How does an antibody get a grip on a surface made largely of charged side chains and exposed backbone? Water already satisfies such groups, so a binder that covers them has to offer something in exchange. That is the problem posed by this site on our target, a protein-tyrosine-phosphatase from Actinomycetota. The structures and binding effects we will discuss are all computed predictions, and none is an experimental measurement.

Here is the target: MNFKEIKSISVVCAGNICRSPIGEVVLRDRLDKAGLDIFVDSAGTGNWHEGEDANAKTVKVLRESGYEIAHTARQFKKQWFEERDLILVMDQDNLKNMLAIAPKEHAHKIQLMKKFDPKLNDLDDDHEDLIVPDPYHQPIDDFYEVLDMLEKAADGLVTLLKK

And here is the starting antibody Fv: VH: EVQLQQSGPELVKPGASVKISCKTSGYTFINYPIYWVKQSLGKSLEWIGGNDPSDGYTTYKQFFKGKATLTVDKSSSTAYMELRSLTSEDSAVYYCARDLNGRPLRISFWGQGTSVTVSS VL: DIVMTQSQKFMSTSVGDRVSVTCKSSQNVGNLLAWYQQKPGQSPKALIYSASNRYSGVPDHFTGSGSGTDFTLTISNVQSADLAEYFCQQYRKNPATFGGGTKLEIK

Computed backbone of the complex, before any changes:
């Protein structure tokens, strides 16, 4: 992967209300602090939350951790495979669903976000440690765990983007 | 390098229209909205609106609805603002602008400005 | 719309001094607050985002602070090149809104 050619990144989960908004906010924060100009947004594989704000626990965890968020959920559009250089998914189901709609020439853009954690970069794509668990039905502690996972992955990715 | 190059100064009569261009370079045009800001002499900066070139979605501050029309031309990576029915209150410097890293409304890149003078 | 107020329209100072430019919002904007410098005859230049973070290349004698509704841009060890007008801007809600500006005069 040529990290110098990455100028746009989309973070994708299922509904775009819990995990991918955290990933977007954290990654943008790290890009800002690194002085990089790389577009970041987020989307869902599904459409059932389109138009909704981020989950209330997502908002709470981000704000208590020093981030701000303003978010409207949306489904990933097929045209964005052309427009995004890197597409970061949260789990193997997201990966499968995105690969099913991706044009062949763009399928290589789809990566599990946790592979950018330096401690996890050796793992095969089907490894359970590469899952960012869906916290939707879970208590707020699970949202803090998602935040920690995505902070580590974002730190690793930004280190590669700076090179 | 990100650049927003605006068209030159305009001297126009009351009642006329003017169309200001903002030619962009150094980035992927469709990824970022273009925002427009007015600065009258001795006054602060006023938000006019924004235009998302990806889907053509356009927003206006209420005061500027009917005064300004925001458009884009994807093939030339150029944004436009048309101001109609000009009065002396429209005399100002007008800026196009872009955000950093996709954070909406957080302006980080500014055009050089276009001076519009409405004079009889 | 969120009203941004800079109560001091003009400030006069000397090279080497420390000055503070204040900004108040009519609603809580968290840290979604930026500061801009506009030198005479130039377009605005971004200085601070997220209330306290300097953009790359901005000198460290510019310091942003505050959150919620009350914000401050502090210029320590003022230089002659700091002659400019300074604006705050909230970016929490559309439309974005700007403070009225504070012109810094260097004696």
């Amino acid at each position: 992967m040529n990290f110098k050619e990455i100028k746009s990144i989309s973070v994708v989960c299922a509904g775009n209300i819990c995990r991918s908004p955290i990933g977007e906010v954290v990654l943008r924060d790290r890009l800002d602090k690194a002085g990089l100009d790389i577009f970041v947004d987020s989307a869902g594989t599904g459409n059932w939350h389109e138009g909704e704000d981020a989950n209330a626990k997502t908002v709470k965890v981000l704000r208590e951790s020093g981030y701000e968020i303003a978010h409207t959920a949306r489904q990933f559009k097929k045209q964005w495979f052309e427009e995004r250089d890197l597409i970061l998914v949260m789990d193997q189901d997201n990966l499968k669903n995105m690969l099913a709609i991706a044009p062949k020439e763009h399928a290589h853009k789809i990566q599990l976000m946790k592979k950018f954690d330096p401690k996890l970069n050796d793992l095969d794509d089907d490894h359970e440690d590469l899952i960012v668990p869906d916290p939707y039905h879970q208590p707020i502690d699970d949202f803090y765990e998602v935040l920690d996972m995505l902070e580590k992955a974002a730190d690793g990715l930004v280190t590669l983007l700076k090179k | 390098e990100v650049q927003l190059q605006q068209s030159g100064p305009e001297l126009v009569k009351p009642g006329a229209s003017v169309k200001i261009s903002c030619k962009t370079s150094g980035y992927t045009f469709i990824n970022y909205p273009i925002y427009w800001v007015k600065q009258s002499l001795g006054k602060s900066l006023e938000w006019i609106g924004g235009n998302d070139p990806s889907d053509g979605y356009t927003t206006y501050k209420q005061f500027f609805k009917g005064k300004a029309t925001l458009t884009v031309d994807k093939s030339s990576s150029t944004a436009y603002m048309e101001l109609r029915s000009l009065t002396s209150e429209d005399s100002a410097v007008y800026y196009c602008a872009r955000d950093l890293n996709g954070r909406p409304l957080r302006i980080s890149f500014w055009g050089q400005g276009t001076s519009v003078t409405v004079s009889s | 719309d969120i009203v941004m107020t800079q109560s001091q329209k003009f400030m006069s100072t000397s090279v080497g001094d420390r000055v503070s430019v204040t900004c108040k919002s009519s609603q809580n904007v968290g840290n979604l607050l930026a500061w801009y410098q506009q030198k005479p005859g130039q377009s605005p230049k971004a200085l601070i985002y997220s209330a306290s973070n300097r953009y790359s290349g901005v000198p460290d004698h510019f310091t942003g602070s505050g959150s919620g509704t009350d914000f401050t841009l502090t210029i320590s060890n003022v230089q002659s090149a700091d002659l400019a007008e300074y604006f705050c801007q909230q970016y929490r809600k559309n439309p974005a809104t700007f403070g009225g500006g504070t012109k810094l005069e260097i004696k």

HC and LC mark the antibody's heavy and light chains, each numbered sequentially; residues without either label belong to the target. Each mutant is compared with its parent, the best design so far.

## HC R98I

We begin in CDR-H3, where HC Arg98 forms a salt bridge with Asp37. With isoleucine here, the mutant ranks far lower, and no reliable binding mode emerges. A hydrocarbon side chain probably leaves that carboxylate short of a partner.

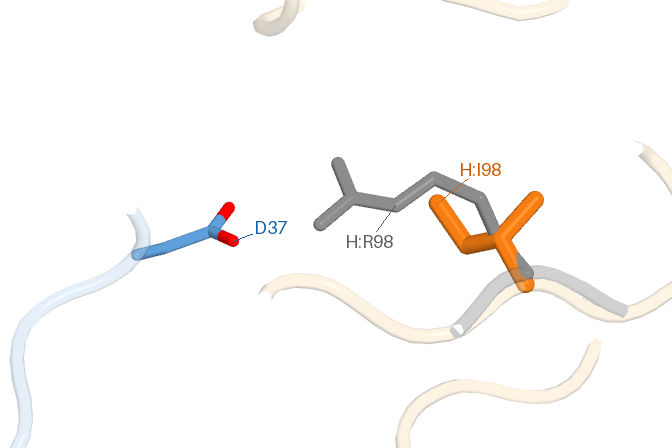
HC R98I overlaid on the parent's pose near Asp37, with the old side chain gray, the new one orange and the target blue. Here and below, any dashes link polar atoms that lie close in one sampled model; the text goes by what most predictions agree on, which may be fewer bonds.

## LC R92Q

LC Arg92, in CDR-L3, pairs with Glu68 but also sits near the like charge of Arg63. Glutamine ranks lower. It makes no lasting target contact, and although HC Arg103, HC Arg106 and LC Ser50 pick up Glu68, they apparently do not compensate.

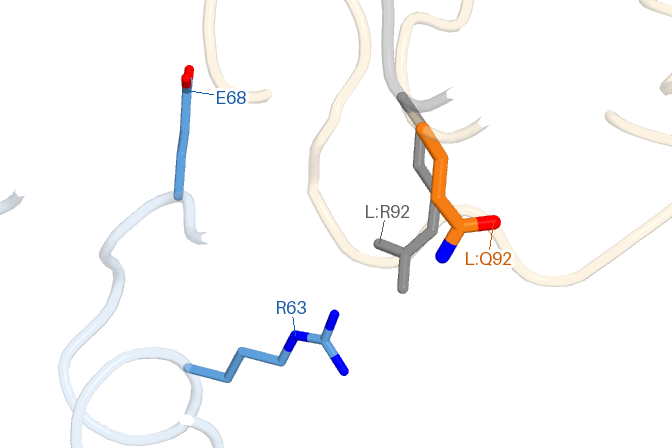
LC R92Q beside Arg63 and Glu68.

## HC G102I

Back in CDR-H3, HC Gly102 only grazes Arg28, Phe39 and Val40. The swap to isoleucine ranks much lower and leaves the docking uncertain. Perhaps the loop needs glycine's small size or its unusual backbone freedom.

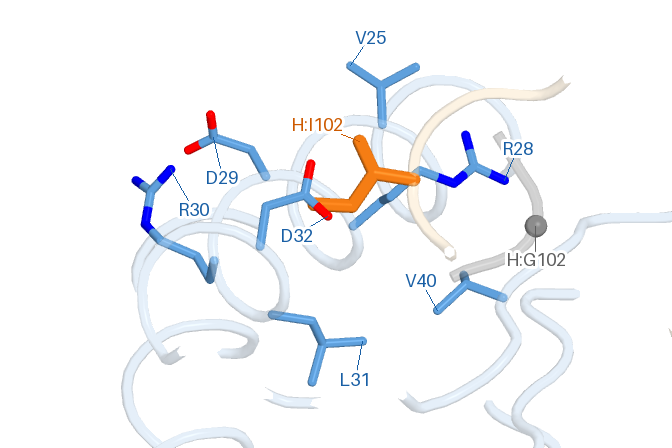
HC G102I overlaid on the parent's pose, near Arg28, Asp32 and Val40.

## HC F109H

HC Phe109, at the end of CDR-H3, rests against Asp37. Histidine ranks far below the parent, with no dependable placement on the target. Its smaller, more polar ring may support the loop less well.

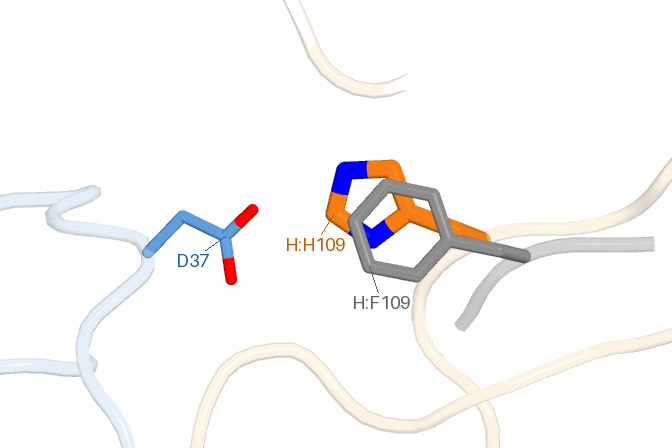
HC F109H beside Asp37.

## HC G102M

Now flexible methionine replaces HC Gly102, with its glancing approach to Arg28, Phe39 and Val40. This mutant also ranks far lower and has no convincing pose. So the trouble seems to go beyond isoleucine's branching.

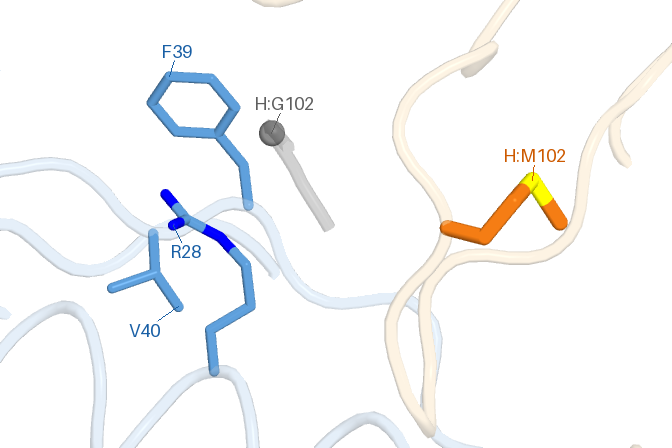
HC G102M overlaid on the parent's pose, with Arg28, Phe39 and Val40.

## HC I30L

In CDR-H1, HC Ile30 lies against Glu83, and we swap it for its isomer, leucine. The mutant ranks higher and becomes the parent. Leucine touches the same residue, so the contacts do not explain the gain.

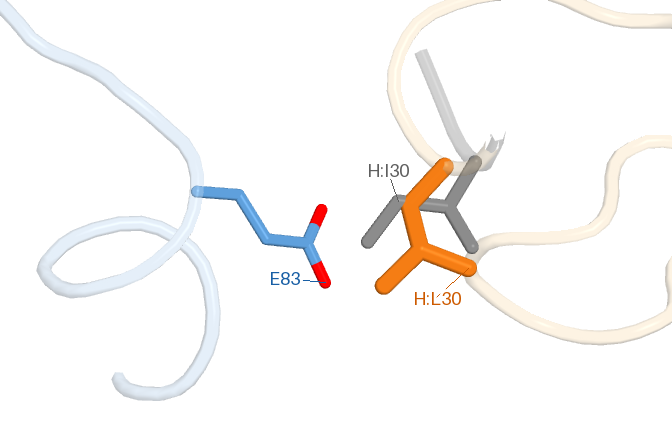
HC I30L beside Glu83.

## LC R92N

Next, asparagine replaces LC Arg92, the partner of Glu68 and neighbour of Arg63. It ranks far lower. Asparagine holds no stable contact, and while other residues engage Glu68, the hydrogen bond from the HC Gly102 backbone to Arg28 goes, as does packing by HC Leu30 and LC Asn31. In this setting, a neutral amide seems a poor substitute for arginine's reach and charge.

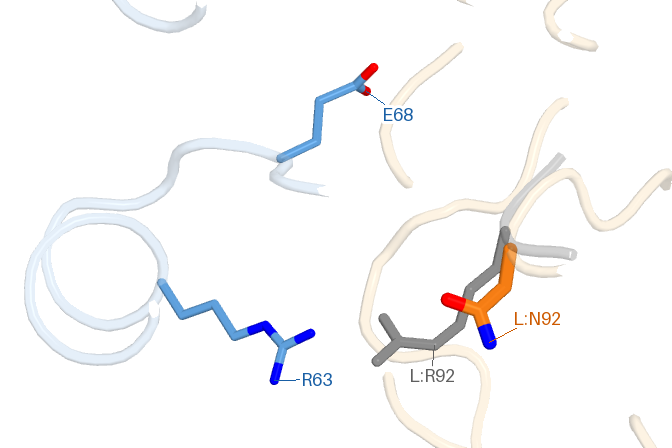
LC R92N with Arg63 and Glu68.

## HC N101R/LC G30R

Here two arginines arrive together. HC Asn101, in CDR-H3, hydrogen-bonds to Arg28, Asp32 and the backbone of Leu36, Ile38 and Val40, while LC Gly30, in CDR-L1, just brushes Glu68. The pair ranks much lower, without a trustworthy pose. Disrupting the asparagine's network is a plausible cause, but we cannot separate the two swaps.

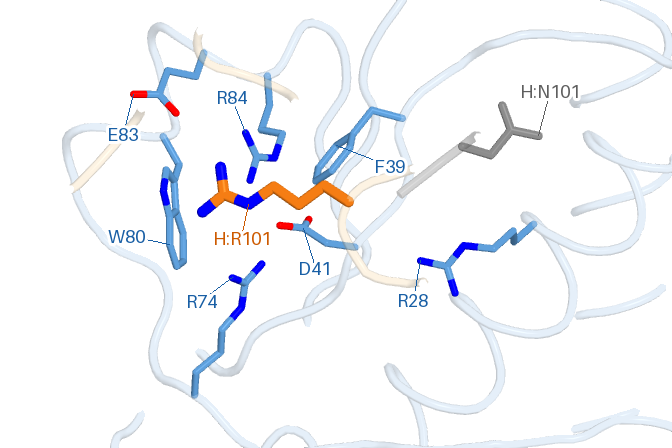
HC N101R overlaid on the parent's pose, near Arg28, Phe39 and Asp41.

## HC R106L

HC Arg106 gives CDR-H3 a salt bridge to Asp32. Put leucine there and the design ranks far lower, its position on the target unresolved. As with HC Arg98, the likely cost is depriving an acid of its countercharge.

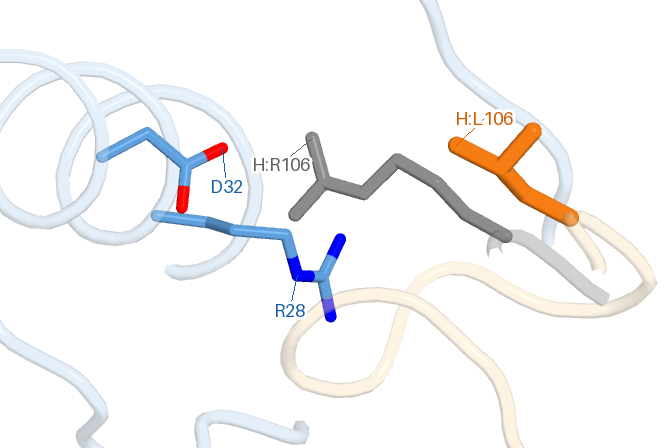
HC R106L with Arg28 and Asp32.

## HC G102I on the current parent

Isoleucine returns at HC Gly102, whose backbone hydrogen-bonds to Arg28 in this parent. Once again it ranks far lower, with no clear docking. A loop that approaches through its backbone may have little room for a side chain.

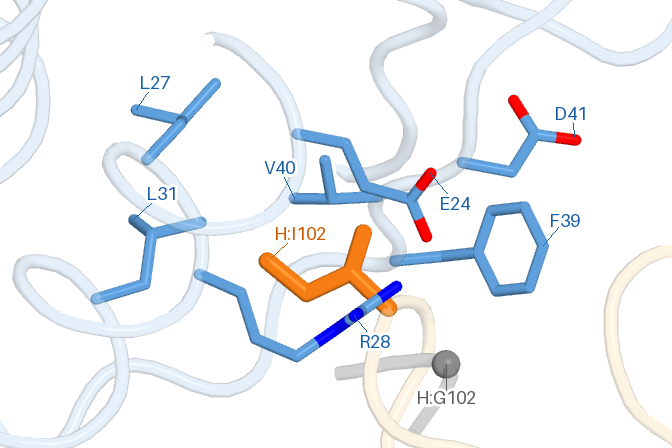
HC G102I overlaid on the parent's pose, near Arg28, Leu31 and Val40.

## HC N101V

This time HC Asn101 changes alone, to valine, at the heart of its bonds to Arg28, Asp32, Leu36, Ile38 and Val40. The result ranks far below the parent and cannot be placed reliably. Valine's side chain forms no hydrogen bonds, so it presumably leaves target backbone groups unsatisfied.

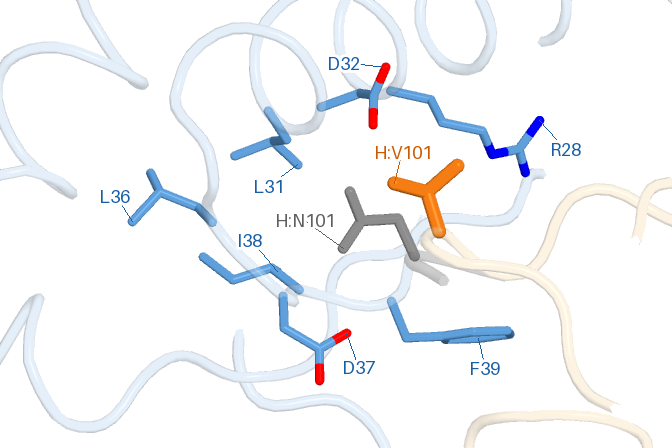
HC N101V among Arg28, Asp32, Leu36 and Ile38.

## HC Y32M

HC Tyr32, in CDR-H1, both leans on Phe39 and hydrogen-bonds to its backbone. Methionine ranks much lower. It keeps the packing but loses the bond, and hydrogen bonds from HC Ser54 to Glu83 and from CDR-H3 to Arg28 disappear too, despite some new contacts nearby. Tyrosine may help align several loops.

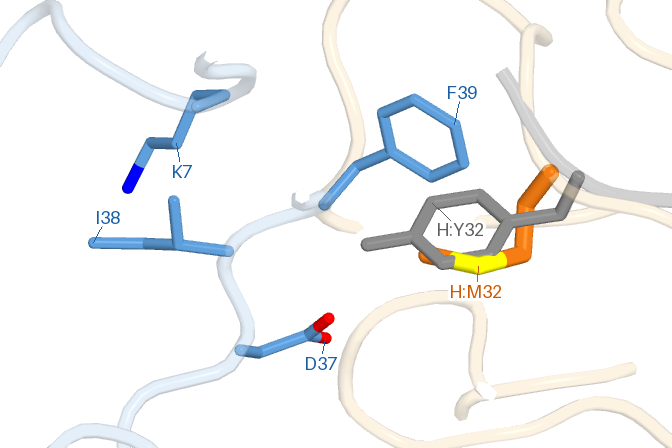
HC Y32M with Asp37, Ile38 and Phe39.

## HC S54D

Over in CDR-H2, HC Ser54 hydrogen-bonds to Gln79 and Glu83. The aspartate mutant ranks far lower, and its binding mode is uncertain. Repulsion from Glu83 is the natural suspect, along with the loss of a hydrogen-bond donor.

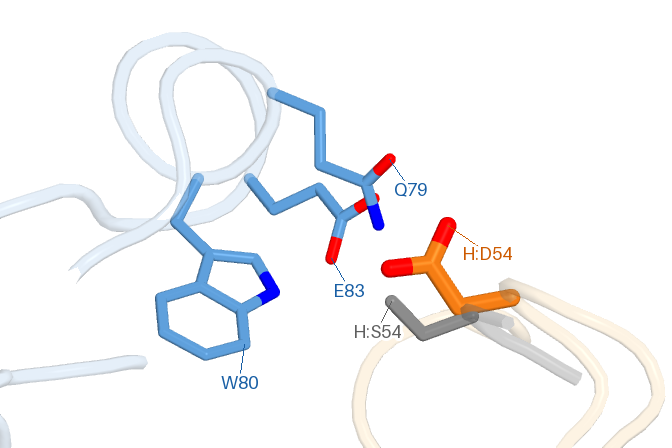
HC S54D overlaid on the parent's pose, with Gln79, Trp80 and Glu83.

## HC N31F

HC Asn31, in CDR-H1, sits against Phe39. What does phenylalanine do here? It ranks lower. The ring touches Ser8, Phe39 and Glu83, but HC Leu30 and HC Ser54 lose Glu83, and HC Gly102 loses its bond to Arg28. Its bulk may push those neighbours out of place.

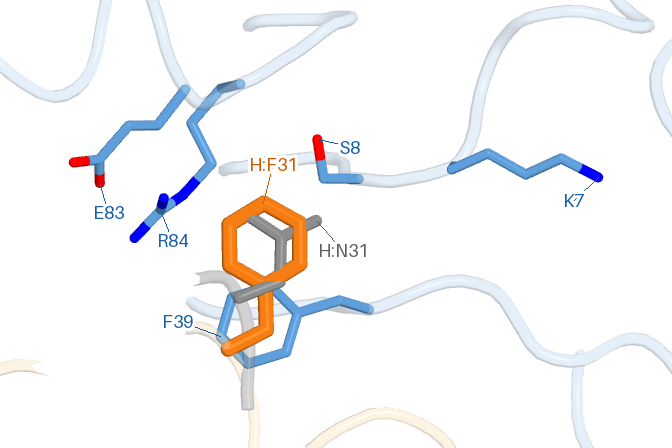
HC N31F with Ser8, Phe39 and Glu83.

## LC G30E

Now glutamate replaces LC Gly30, which scarcely reaches Glu68. The mutant ranks about level, so the parent stays. A salt bridge to Arg63 appears and Glu68 gains partners, while HC Leu30 and LC Asn31 lose their packing. The gains and losses may simply cancel.

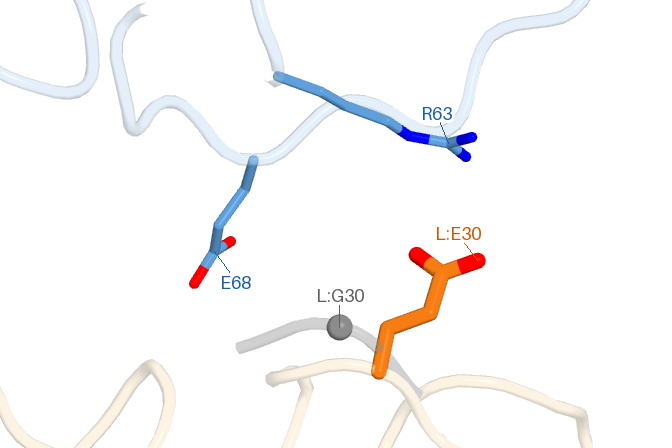
LC G30E with Arg63 and Glu68.

## HC N31I

We return to HC Asn31 and its contact with Phe39, this time with isoleucine. It ranks higher, and the swap joins HC I30L in the parent. Isoleucine covers both Ser8 and Phe39, though HC Leu30 slips off Glu83. Being more compact than phenylalanine, it seems to add nonpolar packing without disturbing nearby hydrogen bonds.

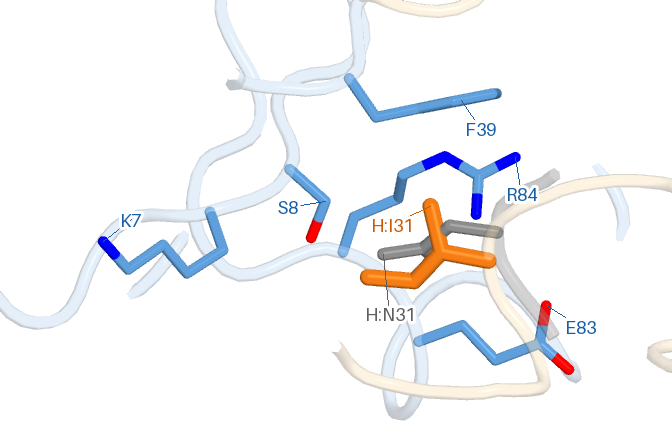
HC N31I with Ser8, Phe39 and Glu83.

## HC L100R/LC G30Y

HC Leu100, which lies against Asp37 in CDR-H3, becomes arginine, and LC Gly30, at the fringe of Glu68, becomes tyrosine. This mutant ranks higher, and both swaps are kept.

HC Arg100 still touches Asp37, and now meets Asp32 with both a salt bridge and a hydrogen bond to its backbone. LC Tyr30 lies against Arg63 and hydrogen-bonds to it. Around them, partners shift: HC Asn101 gives up Asp32 and gains a bond to Asp37, and LC Asn31 bonds to the backbone of Gly66. HC Arg106 takes over the Glu68 salt bridge from LC Arg92, which also leaves the vicinity of Arg63. Better charge matching and added packing could both help, but neither swap was tested alone.

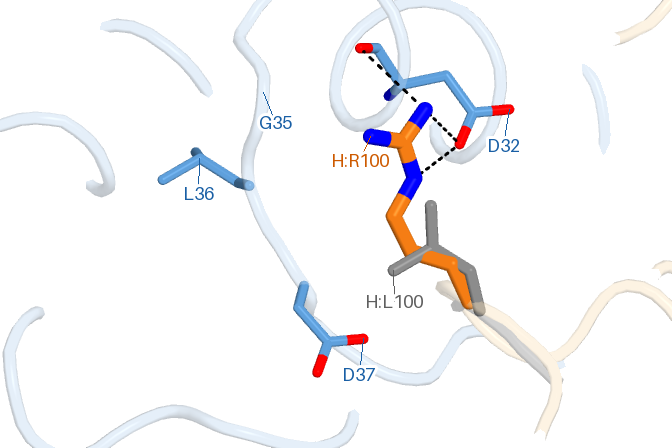
HC L100R with Asp32, Gly35, Leu36 and Asp37.

## What the target wants

That last mutant is the best overall. Carrying HC I30L/N31I/L100R and LC G30Y, it ranks far higher than the start, and its interface is predicted with confidence.

Here is its sequence: VH: EVQLQQSGPELVKPGASVKISCKTSGYTFLIYPIYWVKQSLGKSLEWIGGNDPSDGYTTYKQFFKGKATLTVDKSSSTAYMELRSLTSEDSAVYYCARDRNGRPLRISFWGQGTSVTVSS VL: DIVMTQSQKFMSTSVGDRVSVTCKSSQNVYNLLAWYQQKPGQSPKALIYSASNRYSGVPDHFTGSGSGTDFTLTISNVQSADLAEYFCQQYRKNPATFGGGTKLEIK

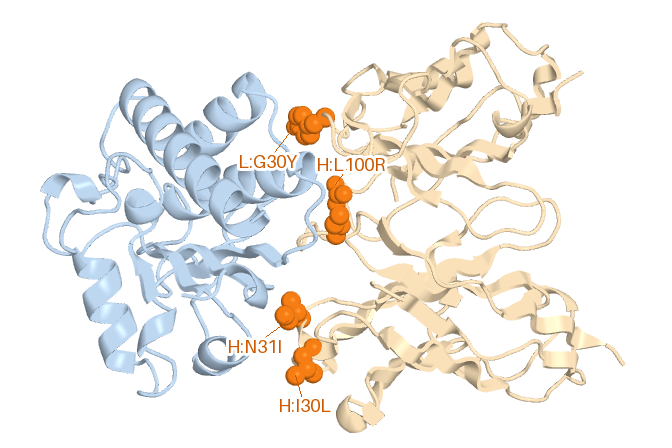
The final complex, with the target pale blue, the antibody pale orange and the changed side chains as orange spheres.

So what should we take away? The predictions favor a CDR-H3 that meets the target's acids with arginines: HC Arg98 for Asp37, HC Arg100 for Asp32, and HC Arg106 for Asp32 and Glu68. The same loop is best served by an amide at HC Asn101 to bond with exposed backbone, glycine beside it, and the nonpolar ring of HC Phe109.

Around Phe39, they favor compact, hydrophobic HC Ile31 and the hydrogen-bonding aromatic HC Tyr32, with neutral HC Ser54 facing Gln79 and Glu83. HC Leu30 is preferred for reasons the contacts leave open. LC Tyr30 fits against Arg63, although its support comes from a paired swap.

They disfavor hydrocarbons in place of the salt-bridging arginines or HC Asn101, bulk at HC Gly102, a large ring at HC position 31, and an acid facing Glu83. Amides in place of LC Arg92 also rank lower, at least in parents where it holds Glu68. Above all, the predictions favor adding contacts in ways that preserve the hydrogen bonds to the target's backbone.